The target is a galectin from Caenorhabditis.

Target sequence: MGAIDFPKVPQTLKVFSKVYPGTRFMFTGKCSSKNFSFALVSSTEIAILLEFEIESDNLIKAKSFSNEKWSNEKLLKNQIPSNGTFFVQLVTCRNFFEVYSGGSLLLTLDFCIPPESITGIRLMGEMEMYRVEMEHL

Starting minibinder: SEAELAKAVAIEANNPLVLVMRYFKNMIELKEAGVKEGDMTDEQLGMSYEEYQEAVKKFKELRALDKELMKRKLNQ

The predicted pose of the binder on its target:
Amino acid sequence: MGAIDFPKVPQTLKVFSKVYPGTRFMFTGKCSSKNFSFALVSSTEIAILLEFEIESDNLIKAKSFSNEKWSNEKLLKNQIPSNGTFFVQLVTCRNFFEVYSGGSLLLTLDFCIPPESITGIRLMGEMEMYRVEMEHL
Amino acid sequence: SEAELAKAVAIEANNPLVLVMRYFKNMIELKEAGVKEGDMTDEQLGMSYEEYQEAVKKFKELRALDKELMKRKLNQ
């Protein structure tokens, strides 16, 4: 899939093309005052889960799930304004994901599963999704 | 610097995208309310068609540049 406008939430969008270094995922929408998250998933595993914990500590949390275990979380302070527009990118590099907000690199997360095993984009929580895009750089 | 340009371009592309998406959302809601496309007004859609076309053009131009800059970054 290339782009989906106004996808419903919650949902898992199917990924039909192969994910490899240079594949990026772009999430555009509007925050509410509620938690939301994005994930790149396989059938049983989560390559990256990016959580916006607005209601509690206002942190962005990144982790993965493989071999029936959660990885350690990476944490940083959320700086997207309440009810503001978000533009989040997940960029597949050779050995890790890069996570961007508005063009600024926020964090990296090493691969726990091969990125080519990704089959879905999971959208969760409460936000107004404008657009989800997948493209090869 | 190229890194600072890439950051600015990514931010600037978001503004016209938001305008385009707002226009589309208004159109979808009007269609669900039974309004035919030819009967929709600029006020109902939130901008003129010409303003919409300009936002689409700006978004496409900025996204193309953003893609090129990100590609260059990854190839370093």

Every structure and every effect on binding described here is a computed prediction, not a measurement.

The first mutant combines L17→H, K25→I and L74→M. On the target, the original L17 rests against T28 and R131, K25 meets F6 and forms a salt bridge with E128, and L74 covers V91 and L137. The combination is predicted to be very harmful. No reliable placement emerges, so the contacts cannot explain why, and the starting design remains the running best.

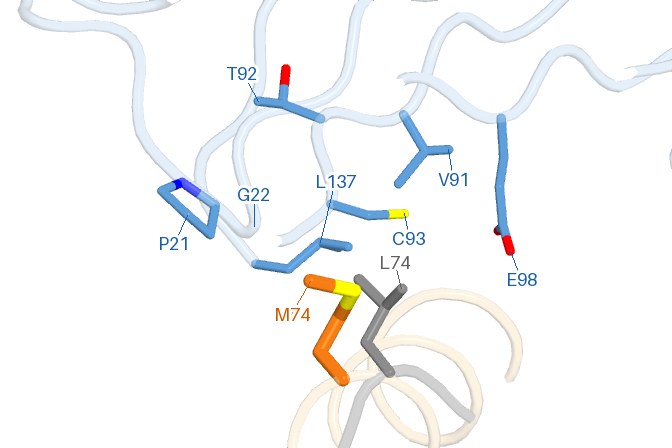
L74→M near target V91 and L137, with the old side chain gray, the new one orange and target residues blue. Each close-up shows one of several predicted models, with close polar atoms joined by dashes; only those that persist from model to model count as bonds in the text.

Next come I11→H, N14→S and K67→E. Binder I11 has no stable partner, N14 touches target F87, and K67 lies against target E135 and L137. Together they are predicted to be severely harmful. H11 grazes target G103 and S14 keeps F87, but E67 puts a negative charge beside E135, making repulsion a plausible contributor.

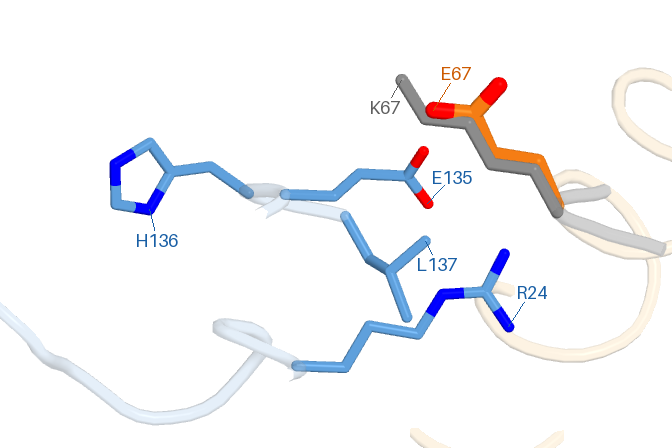
K67→E beside target E135 and L137.

L74→P alone replaces the leucine covering target V91 and L137. It is predicted to be very harmful. Proline holds neither contact and, lacking a backbone amide hydrogen, may also fray the end of the binder's second helix.

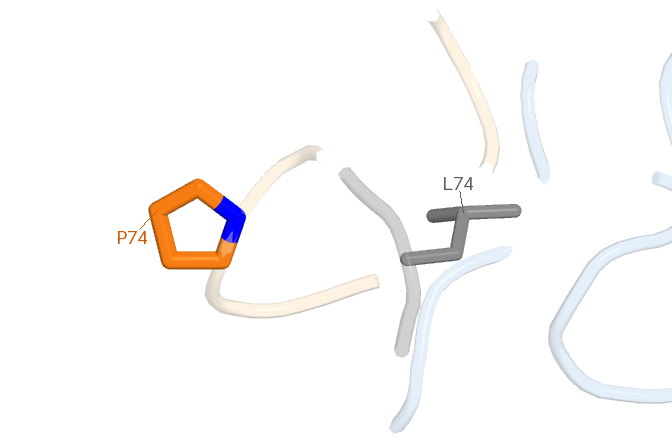
L74→P, with the old binder overlaid on the new pose.

R22→E reverses the charge of a first-helix residue with no lasting target contact. This is predicted to be helpful, and the mutant becomes the running best. E22 settles against target Y130, while binder K25 adds packing to its salt bridge with target E128. The closer fit probably accounts for the gain.

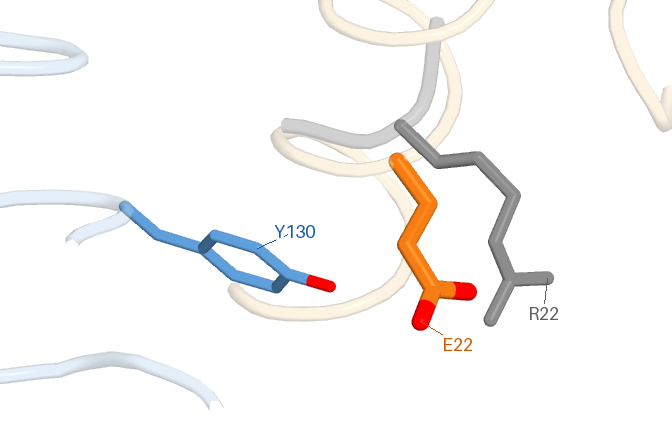
R22→E beside target Y130.

A10→S, M21→V and K71→F arrive together. Binder A10 skims target F87, Q89, G102 and G103; M21 sits among target D5, F6, Y130 and R131; K71 touches target L137. The prediction is that they are strongly harmful. S10 hydrogen-bonds to Q89 and F71 keeps L137, but V21 loses D5 and R131, and binder E22, K25 and I28 all lose packing. Short, branched valine may fill methionine's space poorly.

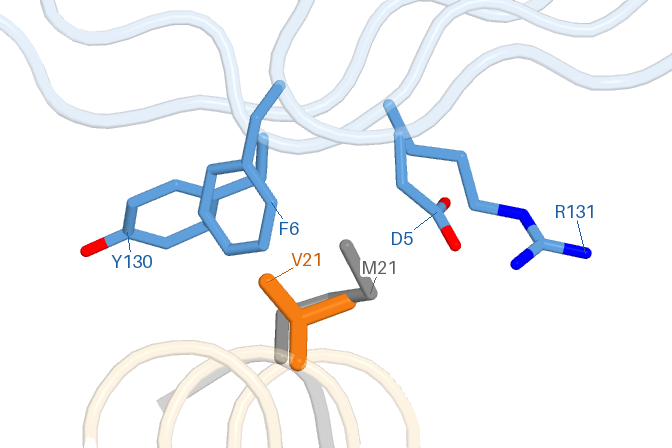
M21→V among target D5, F6, Y130 and R131.

Another mutant carries A10→Y, I28→R and D66→S. Besides the lightly engaged alanine, this replaces an isoleucine on target F6 and an aspartate paired with target R24. It is predicted to be harmful. Y10 reaches target M26, Q89 and G103, and R28 retains F6, but S66 offers R24 only a hydrogen bond. Losing the salt bridge may outweigh the added packing.

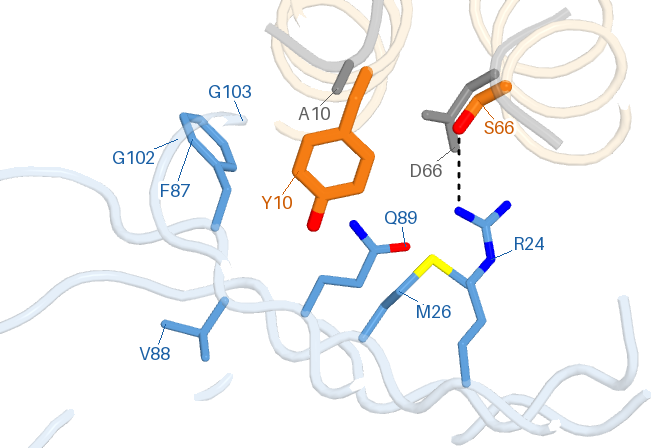
A10→Y and D66→S with target R24, M26, Q89 and G103.

F24→K, Y49→L and K73→R alter a ring lying on target F6, a tyrosine with no steady partner, and a lysine bonded to target E98 and Y100. Predicted to be helpful, all three join the running best. K24 keeps F6 and gains a salt bridge to target D5, though it approaches the target's positive R131. R73 preserves the salt bridge to E98 and hydrogen bond to Y100, and L49 stays unengaged. No single mutation can take the credit.

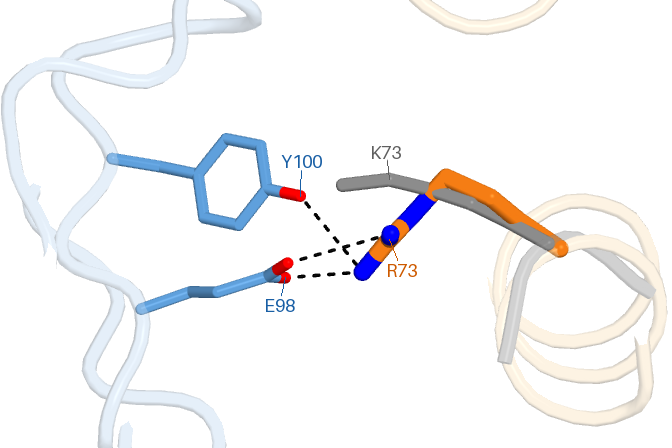
K73→R beside target E98 and Y100.

A3→E changes a residue near the binder's N-terminus that makes no regular contact. The mutation is predicted to be harmless, with no gain, and is not kept. Glutamate finds no partner either, which likely explains the indifference.

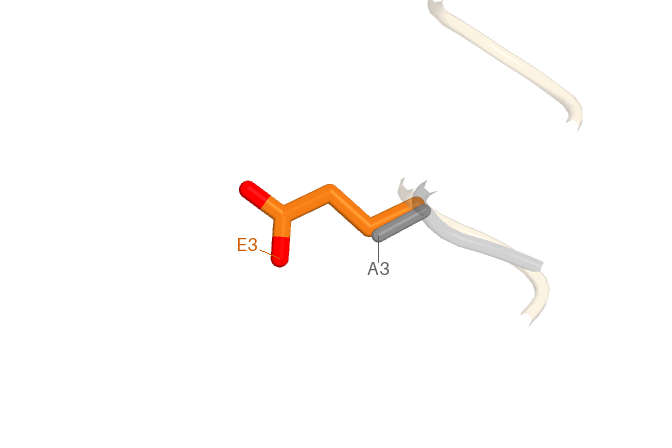
A3→E in the binder.

In N14→M, E22→D and D66→T, the old residues engage target F87, Y130 and R24, respectively. This set is predicted to be harmful. M14 stays on F87, and D22 gains a salt bridge to target K30 and a hydrogen bond to Y130. However, T66 hardly reaches R24, and binder L17 and V18 lose packing. The missing aspartate at 66 is again a suspect.

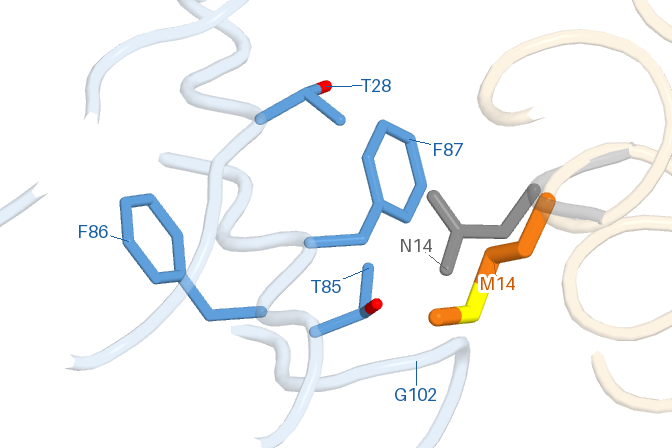
N14→M near target T28, T85 and F87.

A10→Y returns with P16→G and K60→P. The alanine brushes target F87, G102 and G103, while the other two have no stable contacts. The mutant is predicted to be harmless, leaving the running best unchanged. Y10 packs across that patch and target Q89 and hydrogen-bonds to the F87 backbone, but binder M21 loses target R131. Glycine and proline both tend to destabilize helices and might cancel any benefit.

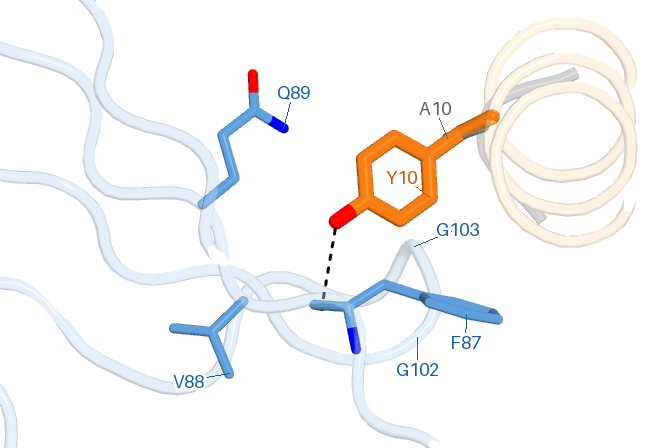
A10→Y with target F87, Q89, G102 and G103.

V18→Q, I28→L and M70→V replace hydrophobic residues on target T85, on target F6, and on target Y100 and L137, respectively. The predicted effect is very harmful. Q18 and L28 keep their partners, whereas V70 loses Y100 and binder K67 slips off target E135. Shortening residue 70 is one likely cause, although burying a polar glutamine could also be costly.

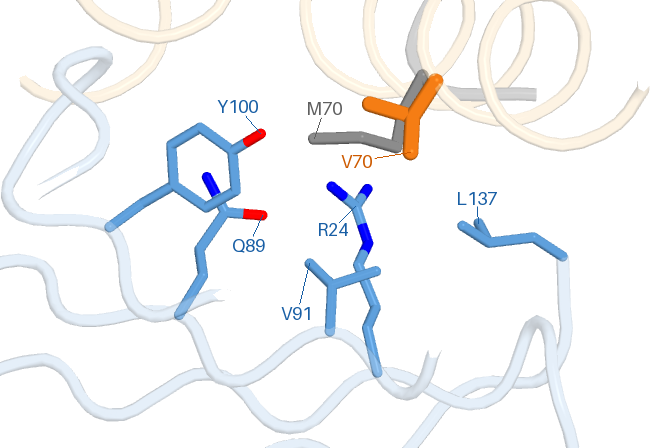
M70→V near target Y100 and L137.

P16→Y, K36→E and K60→L fall in the binder's first helix, loop and second helix, all without steady target contact. They are predicted to be helpful and enter the running best. The new side chains also stay off the target, yet binder I11 now meets target G102 and binder N14 hydrogen-bonds to target T28, while K67 leaves target E135. The benefit seems indirect, perhaps from a more regular helix without proline.

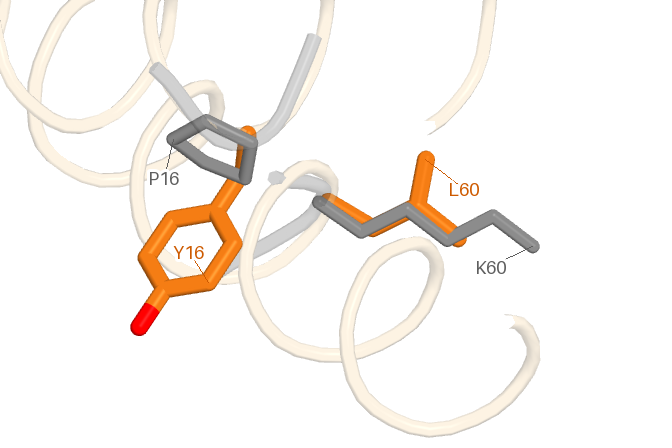
P16→Y and K60→L in the binder.

The next mutant has K24→I, E29→K and R73→H. Binder K24 engages target D5 and F6, E29 has no partner, and R73 bonds to target E98 and Y100. It is predicted to be harmless and is not adopted. I24 retains F6, and H73 hydrogen-bonds to both E98 and Y100. The lost salt bridges appear dispensable when these contacts survive.

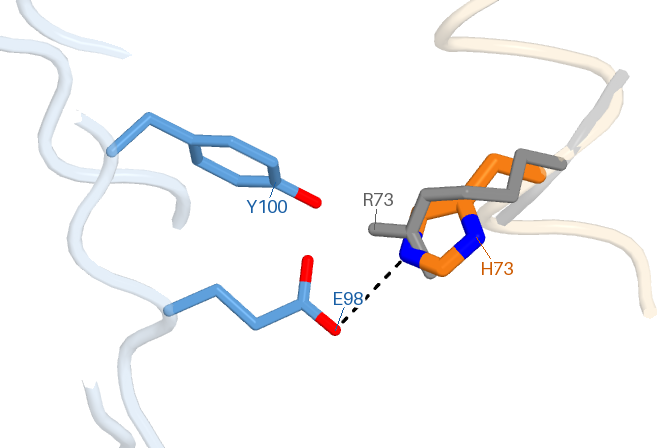
R73→H beside target E98 and Y100.

A10→Y is now tried with M27→K and K67→R. Beforehand, A10 grazes target F87 and G103, M27 is unengaged, and K67 rests on target L137. The predicted result is harmless, and the running best stands. Y10 packs broadly and R67 forms a salt bridge with target E135, but R67 also nears the target's positive R24, and binder I11 and N14 lose their recent gains. These effects may cancel.

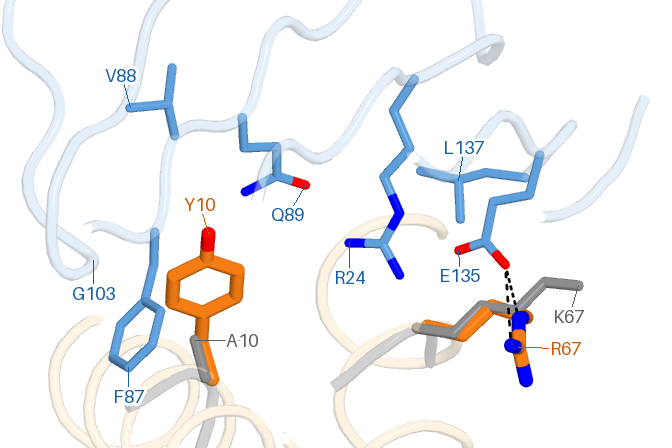
A10→Y and K67→R with target R24, F87, Q89 and E135.

K24→L, L49→Y and K67→R change the lysine on target D5 and F6, an uninvolved leucine, and the lysine on target L137. They are predicted to be harmless and are not carried forward. L24 keeps only F6, Y49 stays unengaged, and R67 pairs with target E135. Every residue tried at binder position 24 touches F6, suggesting that packing matters more there than charge.

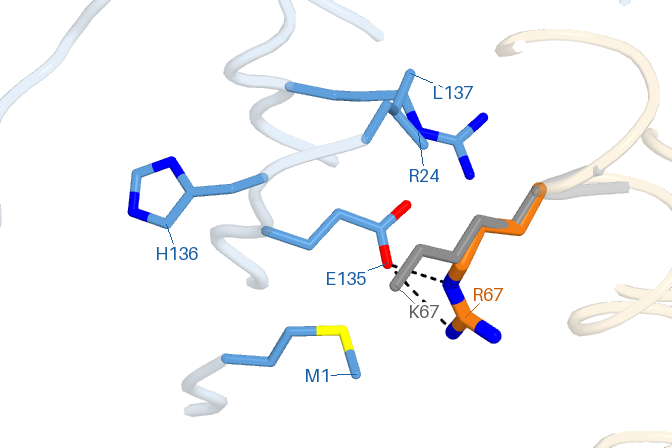
K67→R near target R24, E135 and L137.

With N14→Y, E22→V and R63→L, both helices change. Binder N14 contacts target T28 and F87, E22 lies on target Y130, and R63, close to target R24, packs against target M26 and pairs with target E133. The mutant is predicted to be harmful. Y14 adds packing and hydrogen bonds at target T85 and F86, but V22 and L63 only brush their partners. Those losses, including the E133 salt bridge, probably outweigh tyrosine's additions.

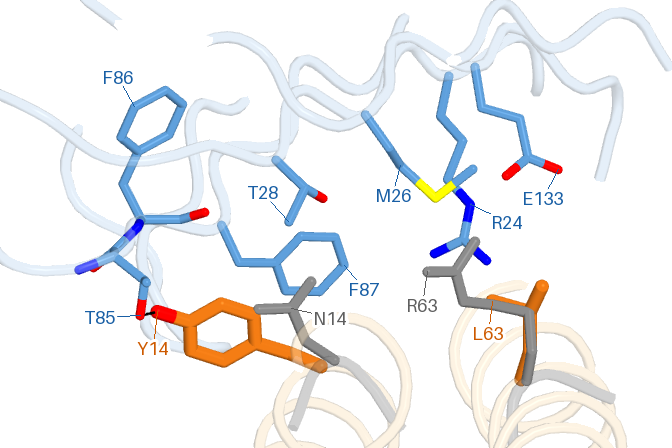
N14→Y and R63→L with target M26, T85, F86, F87 and E133.

L17→R, K67→R and M70→I replace the leucine on target T28 and R131, the lysine on target L137, and the methionine on target Y100 and L137. A harmful effect is predicted. R17 and R67 form salt bridges with target E133 and E135, respectively, but R17 crowds the like-charged R131 and I70 loses Y100. As with valine, a branched residue at 70 may lack the reach.

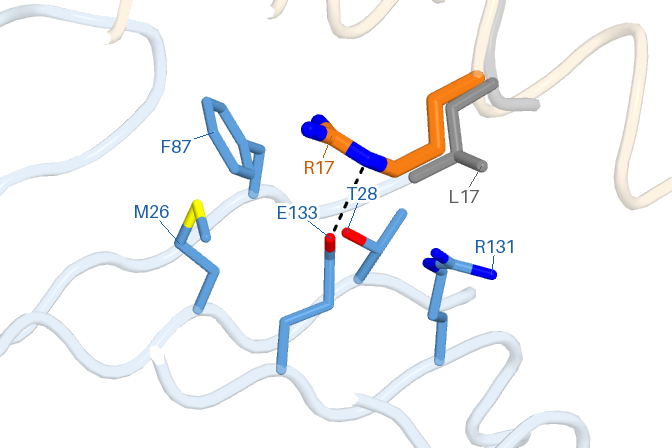
L17→R among target T28, R131 and E133.

R63→A, K67→I and R73→M remove positive charges from the second helix, where R63 meets target M26 and E133, K67 touches target L137, and R73 bonds to target E98 and Y100. This is predicted to be severely harmful. A63 and M73 hold no stable contacts, and I67 shifts to target E135. Leaving both E133 and E98 without their partners is the likeliest reason.

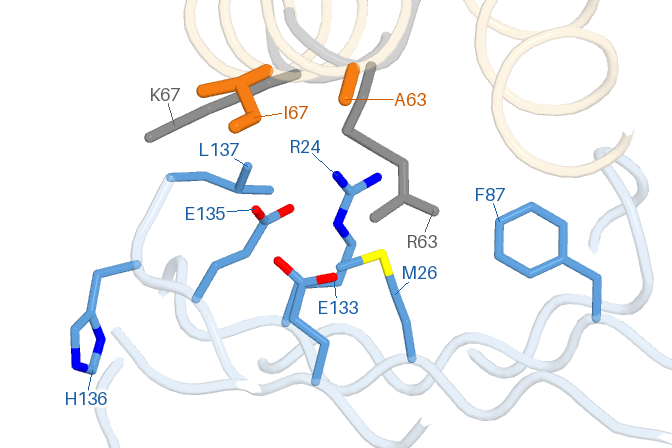
K67→I and R63→A with target M26, E133, E135 and L137.

The overall best carries P16→Y, R22→E, F24→K, K36→E, Y49→L, K60→L and K73→R. It is predicted to bind far better than the start, with a confidently modelled interface.

Final sequence: SEAELAKAVAIEANNYLVLVMEYKKNMIELKEAGVEEGDMTDEQLGMSLEEYQEAVKKFLELRALDKELMKRRLNQ

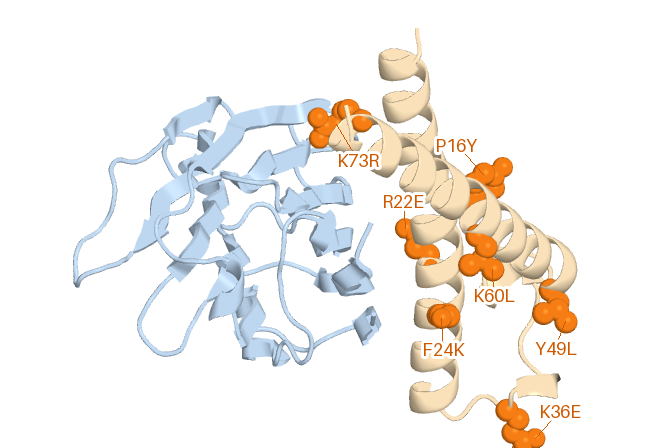
The final complex, with the target pale blue, the binder pale orange and side chains that differ from the start as orange spheres.

The predictions favor a binder that lays two helices across the target's strands, although most positional lessons are inferred from combined mutations. On the first helix, they favor leucine at 17 against target T28 and R131, a long methionine at 21 among target D5, F6, Y130 and R131, and glutamate at 22 on Y130. Binder positions 24, 25 and 28 surround F6, with 24 accepting lysine or a hydrophobic residue.

On the second helix, they favor complementary charges: arginine at 63 for target E133 and aspartate at 66 for target R24. Position 73 suits a hydrogen-bond donor for target E98 and Y100, while methionine at 70 reaches Y100 and leucine at 74 covers target V91.

They disfavor proline at 74 and combinations that shorten 21 or 70, put an acid at 67, or strip the polar partnerships at 63, 66 and 73. Extra contacts from tyrosine at 10 or 14 bring no net predicted gain in the combinations tried, whereas changes away from the interface can.